Nanobody Substitutions at the Surface of Citrate Lyase Acyl Carrier Protein

The target is the bacterial citrate lyase acyl carrier protein, the small subunit that carries acyl groups during citrate cleavage. The site considered here spans several of its strands, the adjoining loops and a helix near its C terminus. The binder is a nanobody of 125 residues. All structures and binding effects described below are computed, and none has been measured.

Target sequence: MNIKKQAISGTLLSNDCLVAIEPGDGDIEIQIESIVKDAFGDQIEKAIREKLSEMNIVSCRVKIEDKGALDCTIKARVEVAVNRSYE

Starting nanobody sequence: DVQLVESGGGLVQPGGSLRLSCAASGRSISNDIMGWFRQAPGKAREFVVAIESDGTTDDAVSLEGRFTISRDNAKNTVYLQINSLRPEDTAVYYCASVGAVRGSRGGELEFKEYWGQGTLVTVSS

Predicted structure:
Amino acid sequence: MNIKKQAISGTLLSNDCLVAIEPGDGDIEIQIESIVKDAFGDQIEKAIREKLSEMNIVSCRVKIEDKGALDCTIKARVEVAVNRSYE
Amino acid sequence: DVQLVESGGGLVQPGGSLRLSCAASGRSISNDIMGWFRQAPGKAREFVVAIESDGTTDDAVSLEGRFTISRDNAKNTVYLQINSLRPEDTAVYYCASVGAVRGSRGGELEFKEYWGQGTLVTVSS
Repeated sequence: MNIKKQAISGTLLSNDCLVAIEPGDGDIEIQIESIVKDAFGDQIEKAIREKLSEMNIVSCRVKIEDKGALDCTIKARVEVAVNRSYE
Repeated sequence: DVQLVESGGGLVQPGGSLRLSCAASGRSISNDIMGWFRQAPGKAREFVVAIESDGTTDDAVSLEGRFTISRDNAKNTVYLQINSLRPEDTAVYYCASVGAVRGSRGGELEFKEYWGQGTLVTVSS
């Protein structure tokens, strides 16, 4: 599956996140901004990469702005953004 | 210069209904997350409802479904329908948009928020 266009998902609320995705150059690049980045940045990246792998995405750029979202919320927002990016 | 302009606020009686509009200019909202927030005097701004680019909506559970957002991308406008108005709904209502933009050439993606100046809704007998 190929990311075809930029798409975003999420909210501005606490304990949620904003996710944007766009086409990549043959790999996955992830930008993380998070109020808990120092403590949980690796976990946030892992959650994003796990969801992308599950959806068979091998090339994209992702930006996440996290305000304390649970991993399951992050994964849901990534999935929604990917689905919106196909069209 | 992106601008969001709210309109439709005013004085209404409890139990009444009101429709707010938010006209956007300077940027297409078709790919943005659009939302309504409100701020009562002396209180923090709070989330009311949002609508995403595919029409998916999310509303604050405490508002019991009385607030409905819709969008008309051809008019670059979002709406807020408020039903069964209560005195505690008295607030300034703000329209907001969130989009992803790229800064400089080859730069990072950024989320950009735009906010309107707000429109006052007063609910009293």

Residues are numbered sequentially along each chain, without an antibody numbering scheme. Target residues are labelled as such, and all others belong to the nanobody. Each design is made from the baseline, the best design up to that point, and compared with it.

In the starting model, I33 of CDR1 rests on target I8, S9 and G10, and framework F47 on target L13. CDR2 directs E52 and D54 at target R84, while CDR3 lies across the strands.

For the first design, D32N+E52P+S53T, the prediction is essentially no change in binding. In CDR2, proline gives up the salt bridge of E52 to target R84 and its hydrogen bond to the backbone of target G10. T53, and N32 in CDR1, make little or no contact. New packing of V61 on target L13 and F111 on target I8 may offset the loss. The baseline stays.

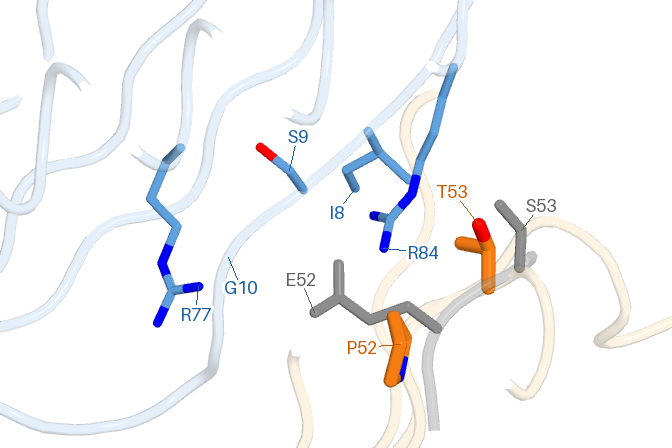
E52P and S53T near target I8, G10 and R84, with old side chains in gray, new ones in orange and target residues in blue. In every panel, a dashed line is a polar contact in that particular model; only those that persist from model to model count as bonds in the text.

Swapping in V98I+G99A+L109P is expected to leave the nanobody a weaker binder. In the baseline CDR3, V98 packs against target L12 and L18, and L109 against target E22 and K63, with backbone hydrogen bonds to target Q31 and K63. Proline cannot donate such a bond, and the other substitutions add bulk. The variant has no reliable pose, however, so the cause remains uncertain.

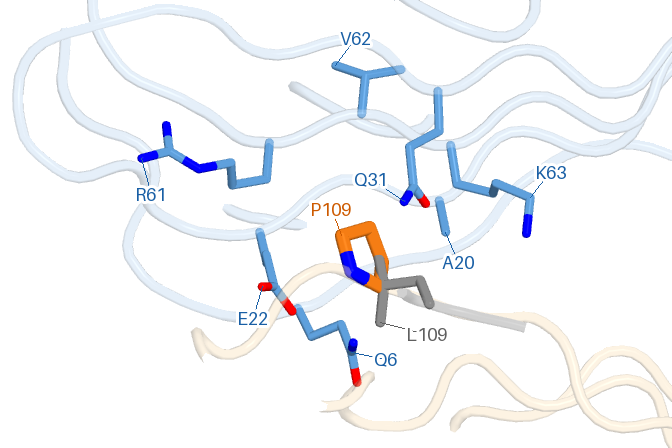
L109P among target A20, E22, Q31 and K63.

Computed against the baseline, F111I is positive for binding. This CDR3 side chain keeps target L18, A20, K63 and E65, and exchanges target V19 for I8. Nearby, A100 gains target Q6, and L109 gains target A20 and I21 while losing its backbone bond to target K63. The smaller, branched side chain probably lets the loop settle more closely on the strands. F111I is carried forward.

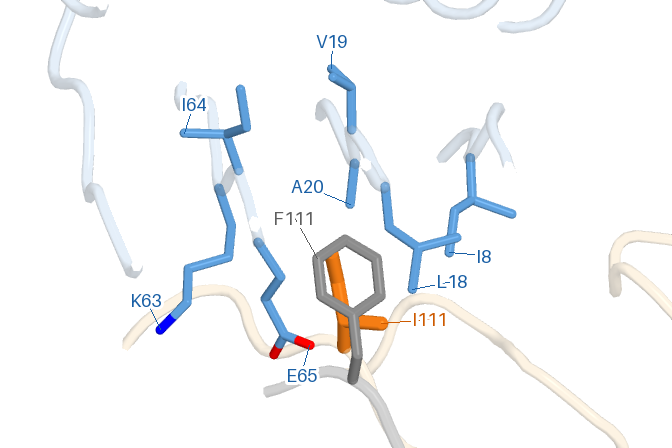
F111I beside target I8, L18, A20, K63 and E65.

G107S is predicted to be neutral. Neither glycine nor serine at this CDR3 position holds a steady contact with the target, so the added hydroxyl has no evident partner. It is not kept.

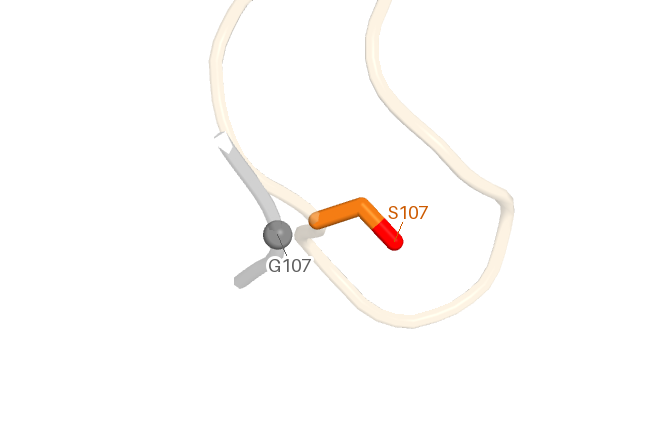
G107S, with no target residue near enough to be drawn.

For N31V+E52K+V98I, the prediction is a large reduction in binding. The variant cannot be placed with confidence. Lysine puts a positive charge where E52 paired with target R84, which makes repulsion a plausible cause. Yet N31V, at the edge of the interface in CDR1, may contribute, and V98I has now appeared in both designs that lack a reliable pose.

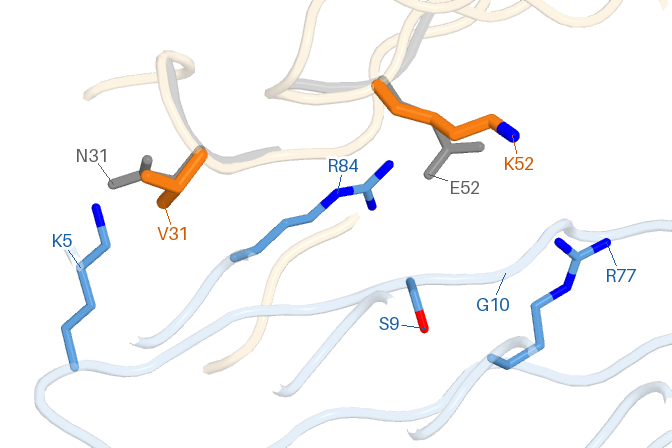
E52K and N31V near target K5, G10 and R84.

Introducing S53R is expected to give a weaker binder. Serine only grazes target R84, whereas arginine packs against it and forms a hydrogen bond to its backbone. The new positive charge also lies close to target K5, and the salt bridge between E110 and target K63 disappears. These costs appear to outweigh the added contact in this setting, and the baseline is unchanged.

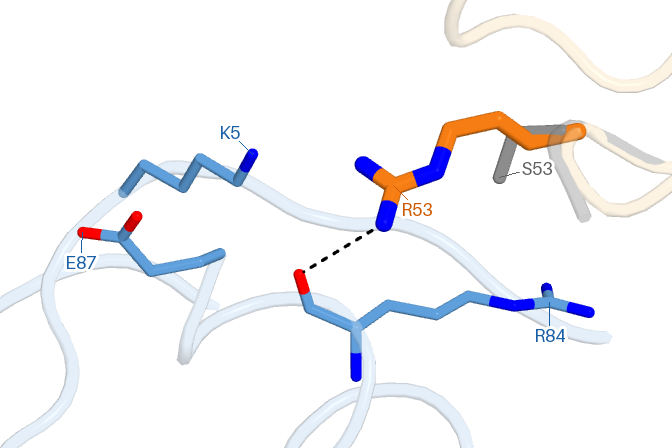
S53R with target K5, R84 and E87.

Relative to the baseline, R102T is computed to favor binding. The long CDR3 arginine forms a salt bridge with target E22, while threonine instead hydrogen-bonds to target Q6. The design improves even though the bridge from E110 to target K63 is also lost. An exposed ion pair may be worth little once the cost of ordering a flexible side chain is paid. R102T joins the baseline.

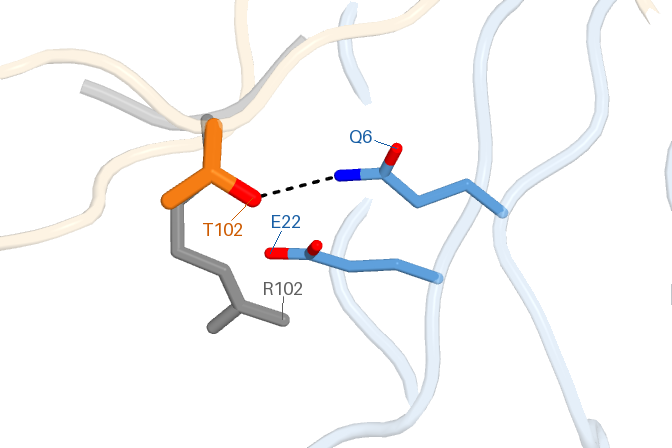
R102T with target Q6 and E22.

E52D+S53R+T56P, all in CDR2, is a predicted gain for binding. The shorter D52 keeps the salt bridge to target R84 without packing against it. R53 packs there and now pairs with target E87, although it remains near the positive charges of target K5 and R84. P56 has no steady contact but could stiffen the loop. Since S53R alone was unfavorable, its effect seems to depend on its neighbors. All three substitutions are carried forward.

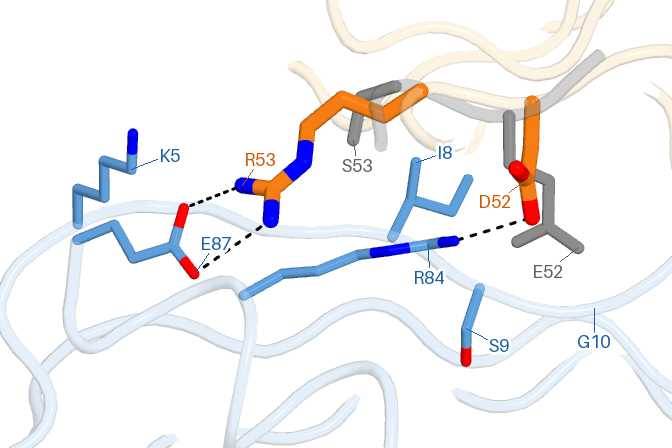
E52D and S53R near target K5, R84 and E87.

For the reversion D52E, the prediction is sharply reduced binding. Glutamate retains the salt bridge and again packs on target R84, so no lost contact accounts for the drop. Both designs that combine E52 with R53 fare poorly, which suggests that the longer acid crowds the arginine around target R84. Aspartate is retained, its value in this context now isolated.

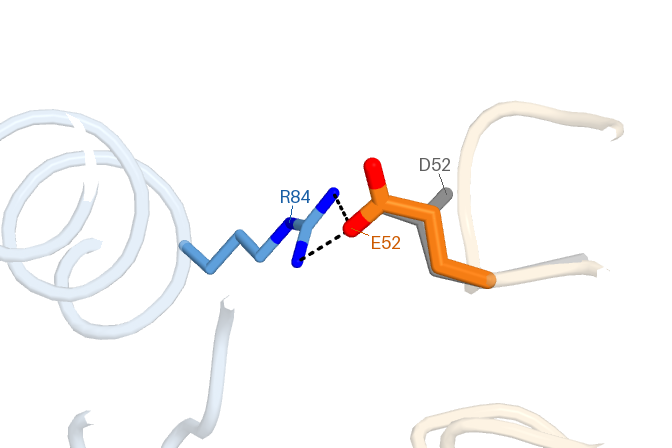
D52E beside target R84.

Swapping in S28T should, by prediction, leave an equally good binder. Neither residue at this CDR1 position engages the target steadily. The bridge from R53 to target E87 is absent in this model at no clear cost, hinting that it is dispensable. The baseline stays.

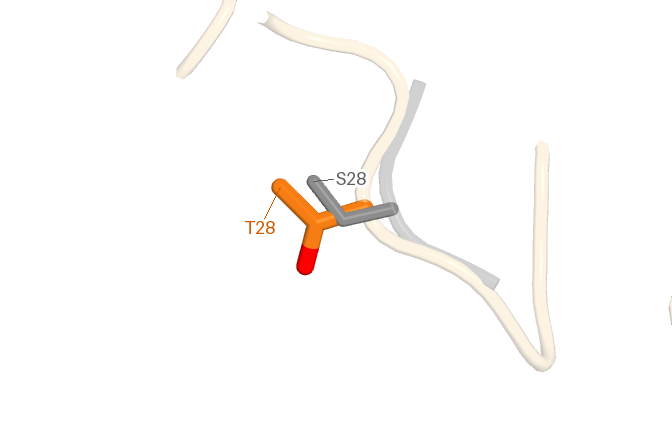
S28T, with no target residue within drawing range.

Computed against the present baseline, G107S is flat for binding. G107 now makes a backbone hydrogen bond to target R61, whereas serine only brushes target E22 and R61. That bond apparently contributes little, and the substitution is again left out.

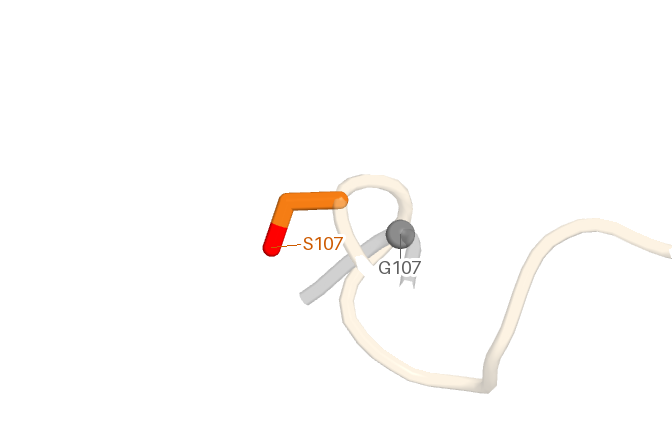
G107S, shown without target residues because none lies close enough.

D58H+G107S+E108P is a predicted loss for binding. In CDR2, H58 keeps the packing of D58 on target L13 and adds target T11. In CDR3, S107 loses the bond to target R61, and P108 sits more firmly on target Q31. Meanwhile I33 loses target I8. Because G107S alone is neutral, suspicion falls on the histidine or the proline.

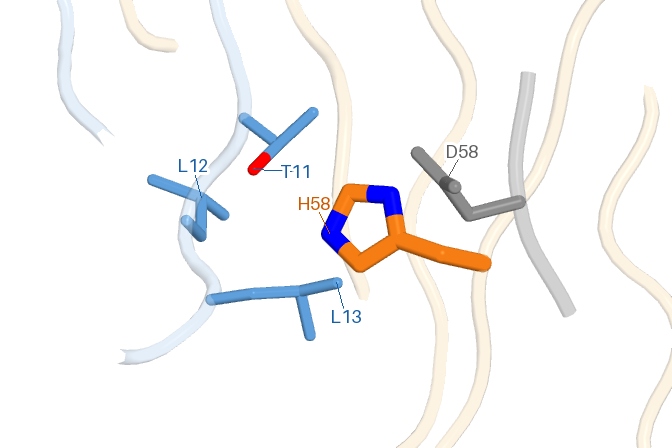
D58H near target T11, L12 and L13.

For G99L, the prediction is much weaker binding. Leucine, like the CDR3 glycine it replaces, scarcely reaches target I8. The changes appear elsewhere: A100 leaves target Q6, T102 gains a hydrogen bond to target E22, and D58 approaches the like charge of target D16. A bulky residue here probably distorts the loop and shifts the nanobody, so glycine stays.

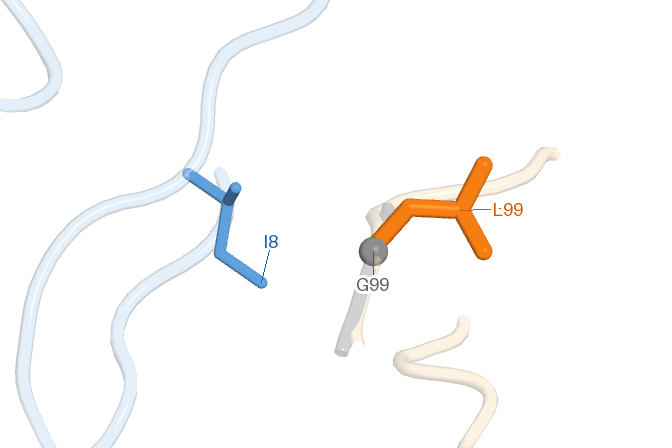
G99L beside target I8.

Introducing S28T+D58H+E108P is expected to weaken the binder. T28 remains out of contact, H58 loses target L13 and only skims target T11, and P108 stays marginal at target Q31. A100 also loses target Q6. D58H and E108P have now been unfavorable together alongside two different neutral substitutions, though their individual effects remain unresolved.

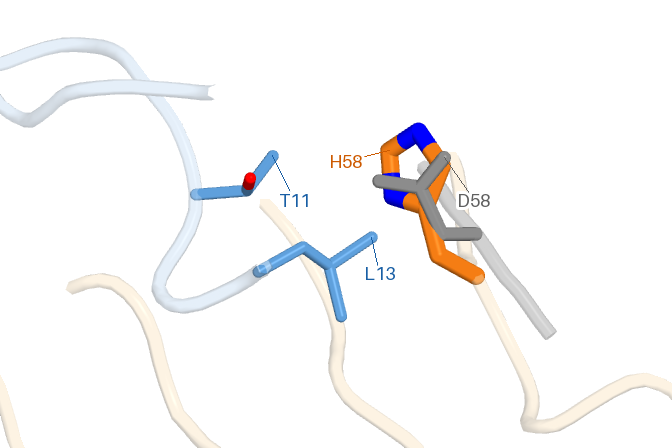
D58H with target T11 and L13.

Against the baseline, the reversion I111F is computed to be strongly negative for binding. Phenylalanine keeps every partner of isoleucine and adds target V19 and I64. A100 gains target I8, T102 bonds to target E22, and L109 recovers its backbone bond to target K63. These additions do not explain the decline, but both comparisons at position 111 favor isoleucine, suggesting that fit matters more than the extent of contact.

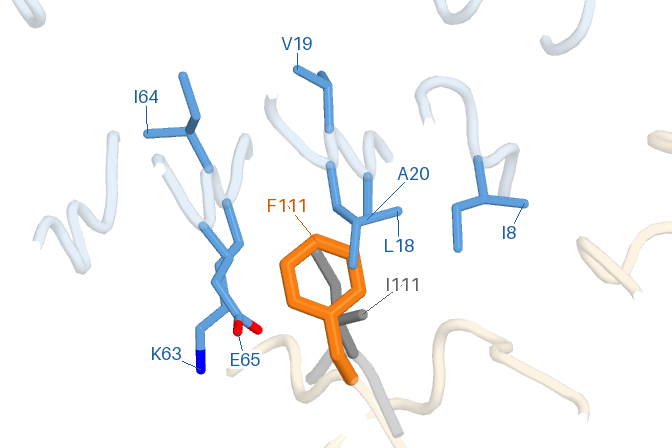
I111F among target I8, L18, V19, K63, I64 and E65.

D58R+T102N+E113P is predicted to be unfavorable for binding. R58 still packs on target L13 but brings a positive charge near target R77. N102 loses the hydrogen bond to target Q6, and A100 also leaves that residue. In CDR3, P113 gives up the packing of E113 on target L12. Relieving like-charge pairs, E113 with target E65 and R53 with target K5, evidently does not compensate.

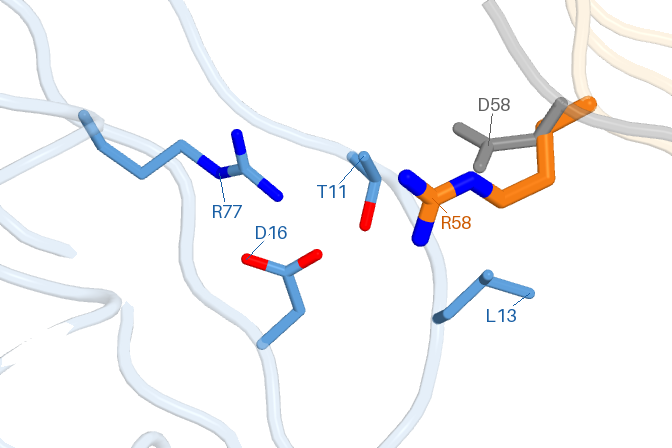
D58R near target L13, D16 and R77.

For D52N+V98R+L109Y, the prediction is a severe drop in binding. No dependable pose emerges, so any explanation rests on the baseline. Asparagine removes a charge paired with target R84, and arginine brings a charge to the nonpolar target L12 and L18. Tyrosine must fit where L109 is already closely surrounded by target Q6, A20 to E22 and R61 to K63. Any of these could be responsible.

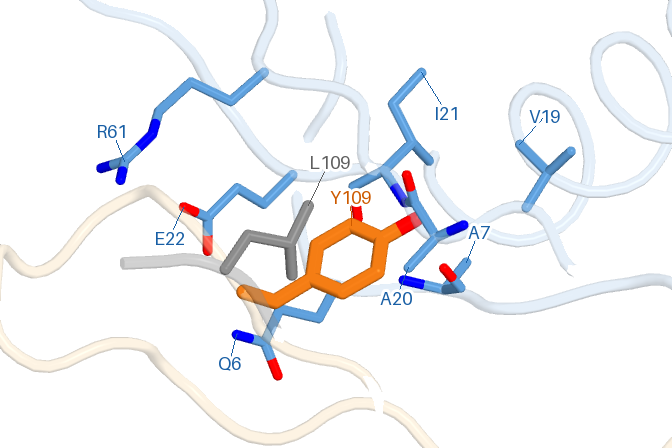
L109Y laid onto the earlier design's pose, near target Q6, A20, I21, E22 and R61.

Swapping in R53K+G99L+E113V is expected to leave a far weaker binder. K53 keeps the bridge to target E87 but no longer packs on target R84, which D52 now touches more closely. V113 loses target L12, L99 stays marginal at target I8, and both A100 and L109 lose target Q6. G99L alone causes a large predicted loss, so the other substitutions cannot be judged here.

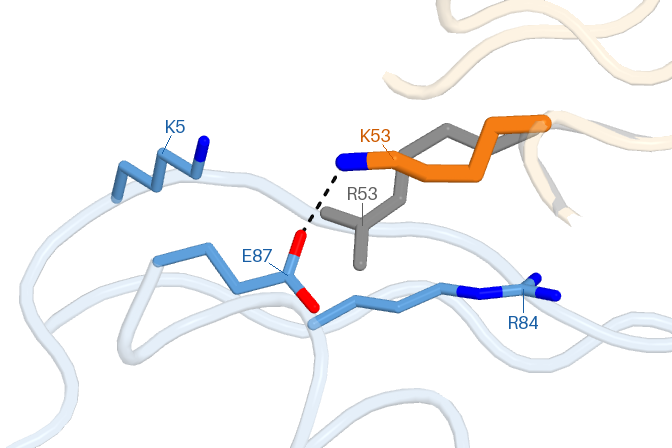
R53K with target K5, R84 and E87.

The best design overall therefore carries E52D+S53R+T56P+R102T+F111I. It is predicted to bind far better than the starting nanobody, and its interface is modelled with confidence.

Final nanobody sequence: DVQLVESGGGLVQPGGSLRLSCAASGRSISNDIMGWFRQAPGKAREFVVAIDRDGPTDDAVSLEGRFTISRDNAKNTVYLQINSLRPEDTAVYYCASVGAVTGSRGGELEIKEYWGQGTLVTVSS

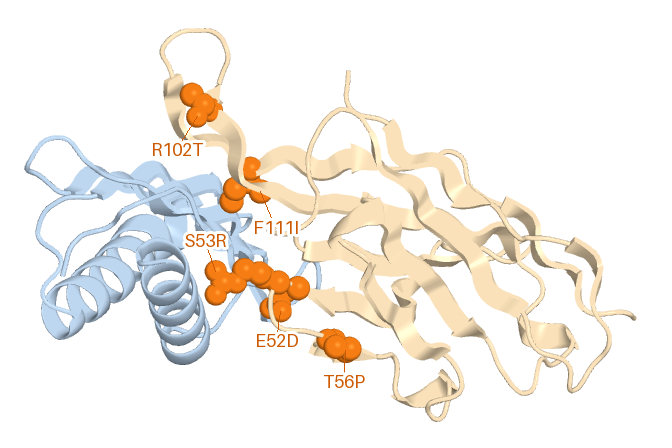
The final complex, with the target in pale blue, the nanobody in pale orange and side chains that differ from the start as orange spheres.

The predictions favor a binder that covers this target's strands with compact aliphatic side chains. Isoleucine at 111, over target I8, L18 and A20, has the firmest support. L109 on the strands and V98 on target L12 and L18 also appear worth keeping, although both were altered only in combinations. I33, F37 and F47 extend the cover along target I8 to L13. Glycine at 99 and threonine at 102 accompany a loop that rests against target Q6.

Around target R84, the models favor aspartates at 52 and 54, with R53 suitable in the company of D52 and P56. Positions 28 and 107 tolerate the small substitutions tested. The predictions argue against phenylalanine at 111, leucine at 99, glutamate at 52 beside R53, and D58H together with E108P. Less certainly, they discourage a positive charge at 52 or 58, larger residues at 98, and substitutions that take 113 away from target L12.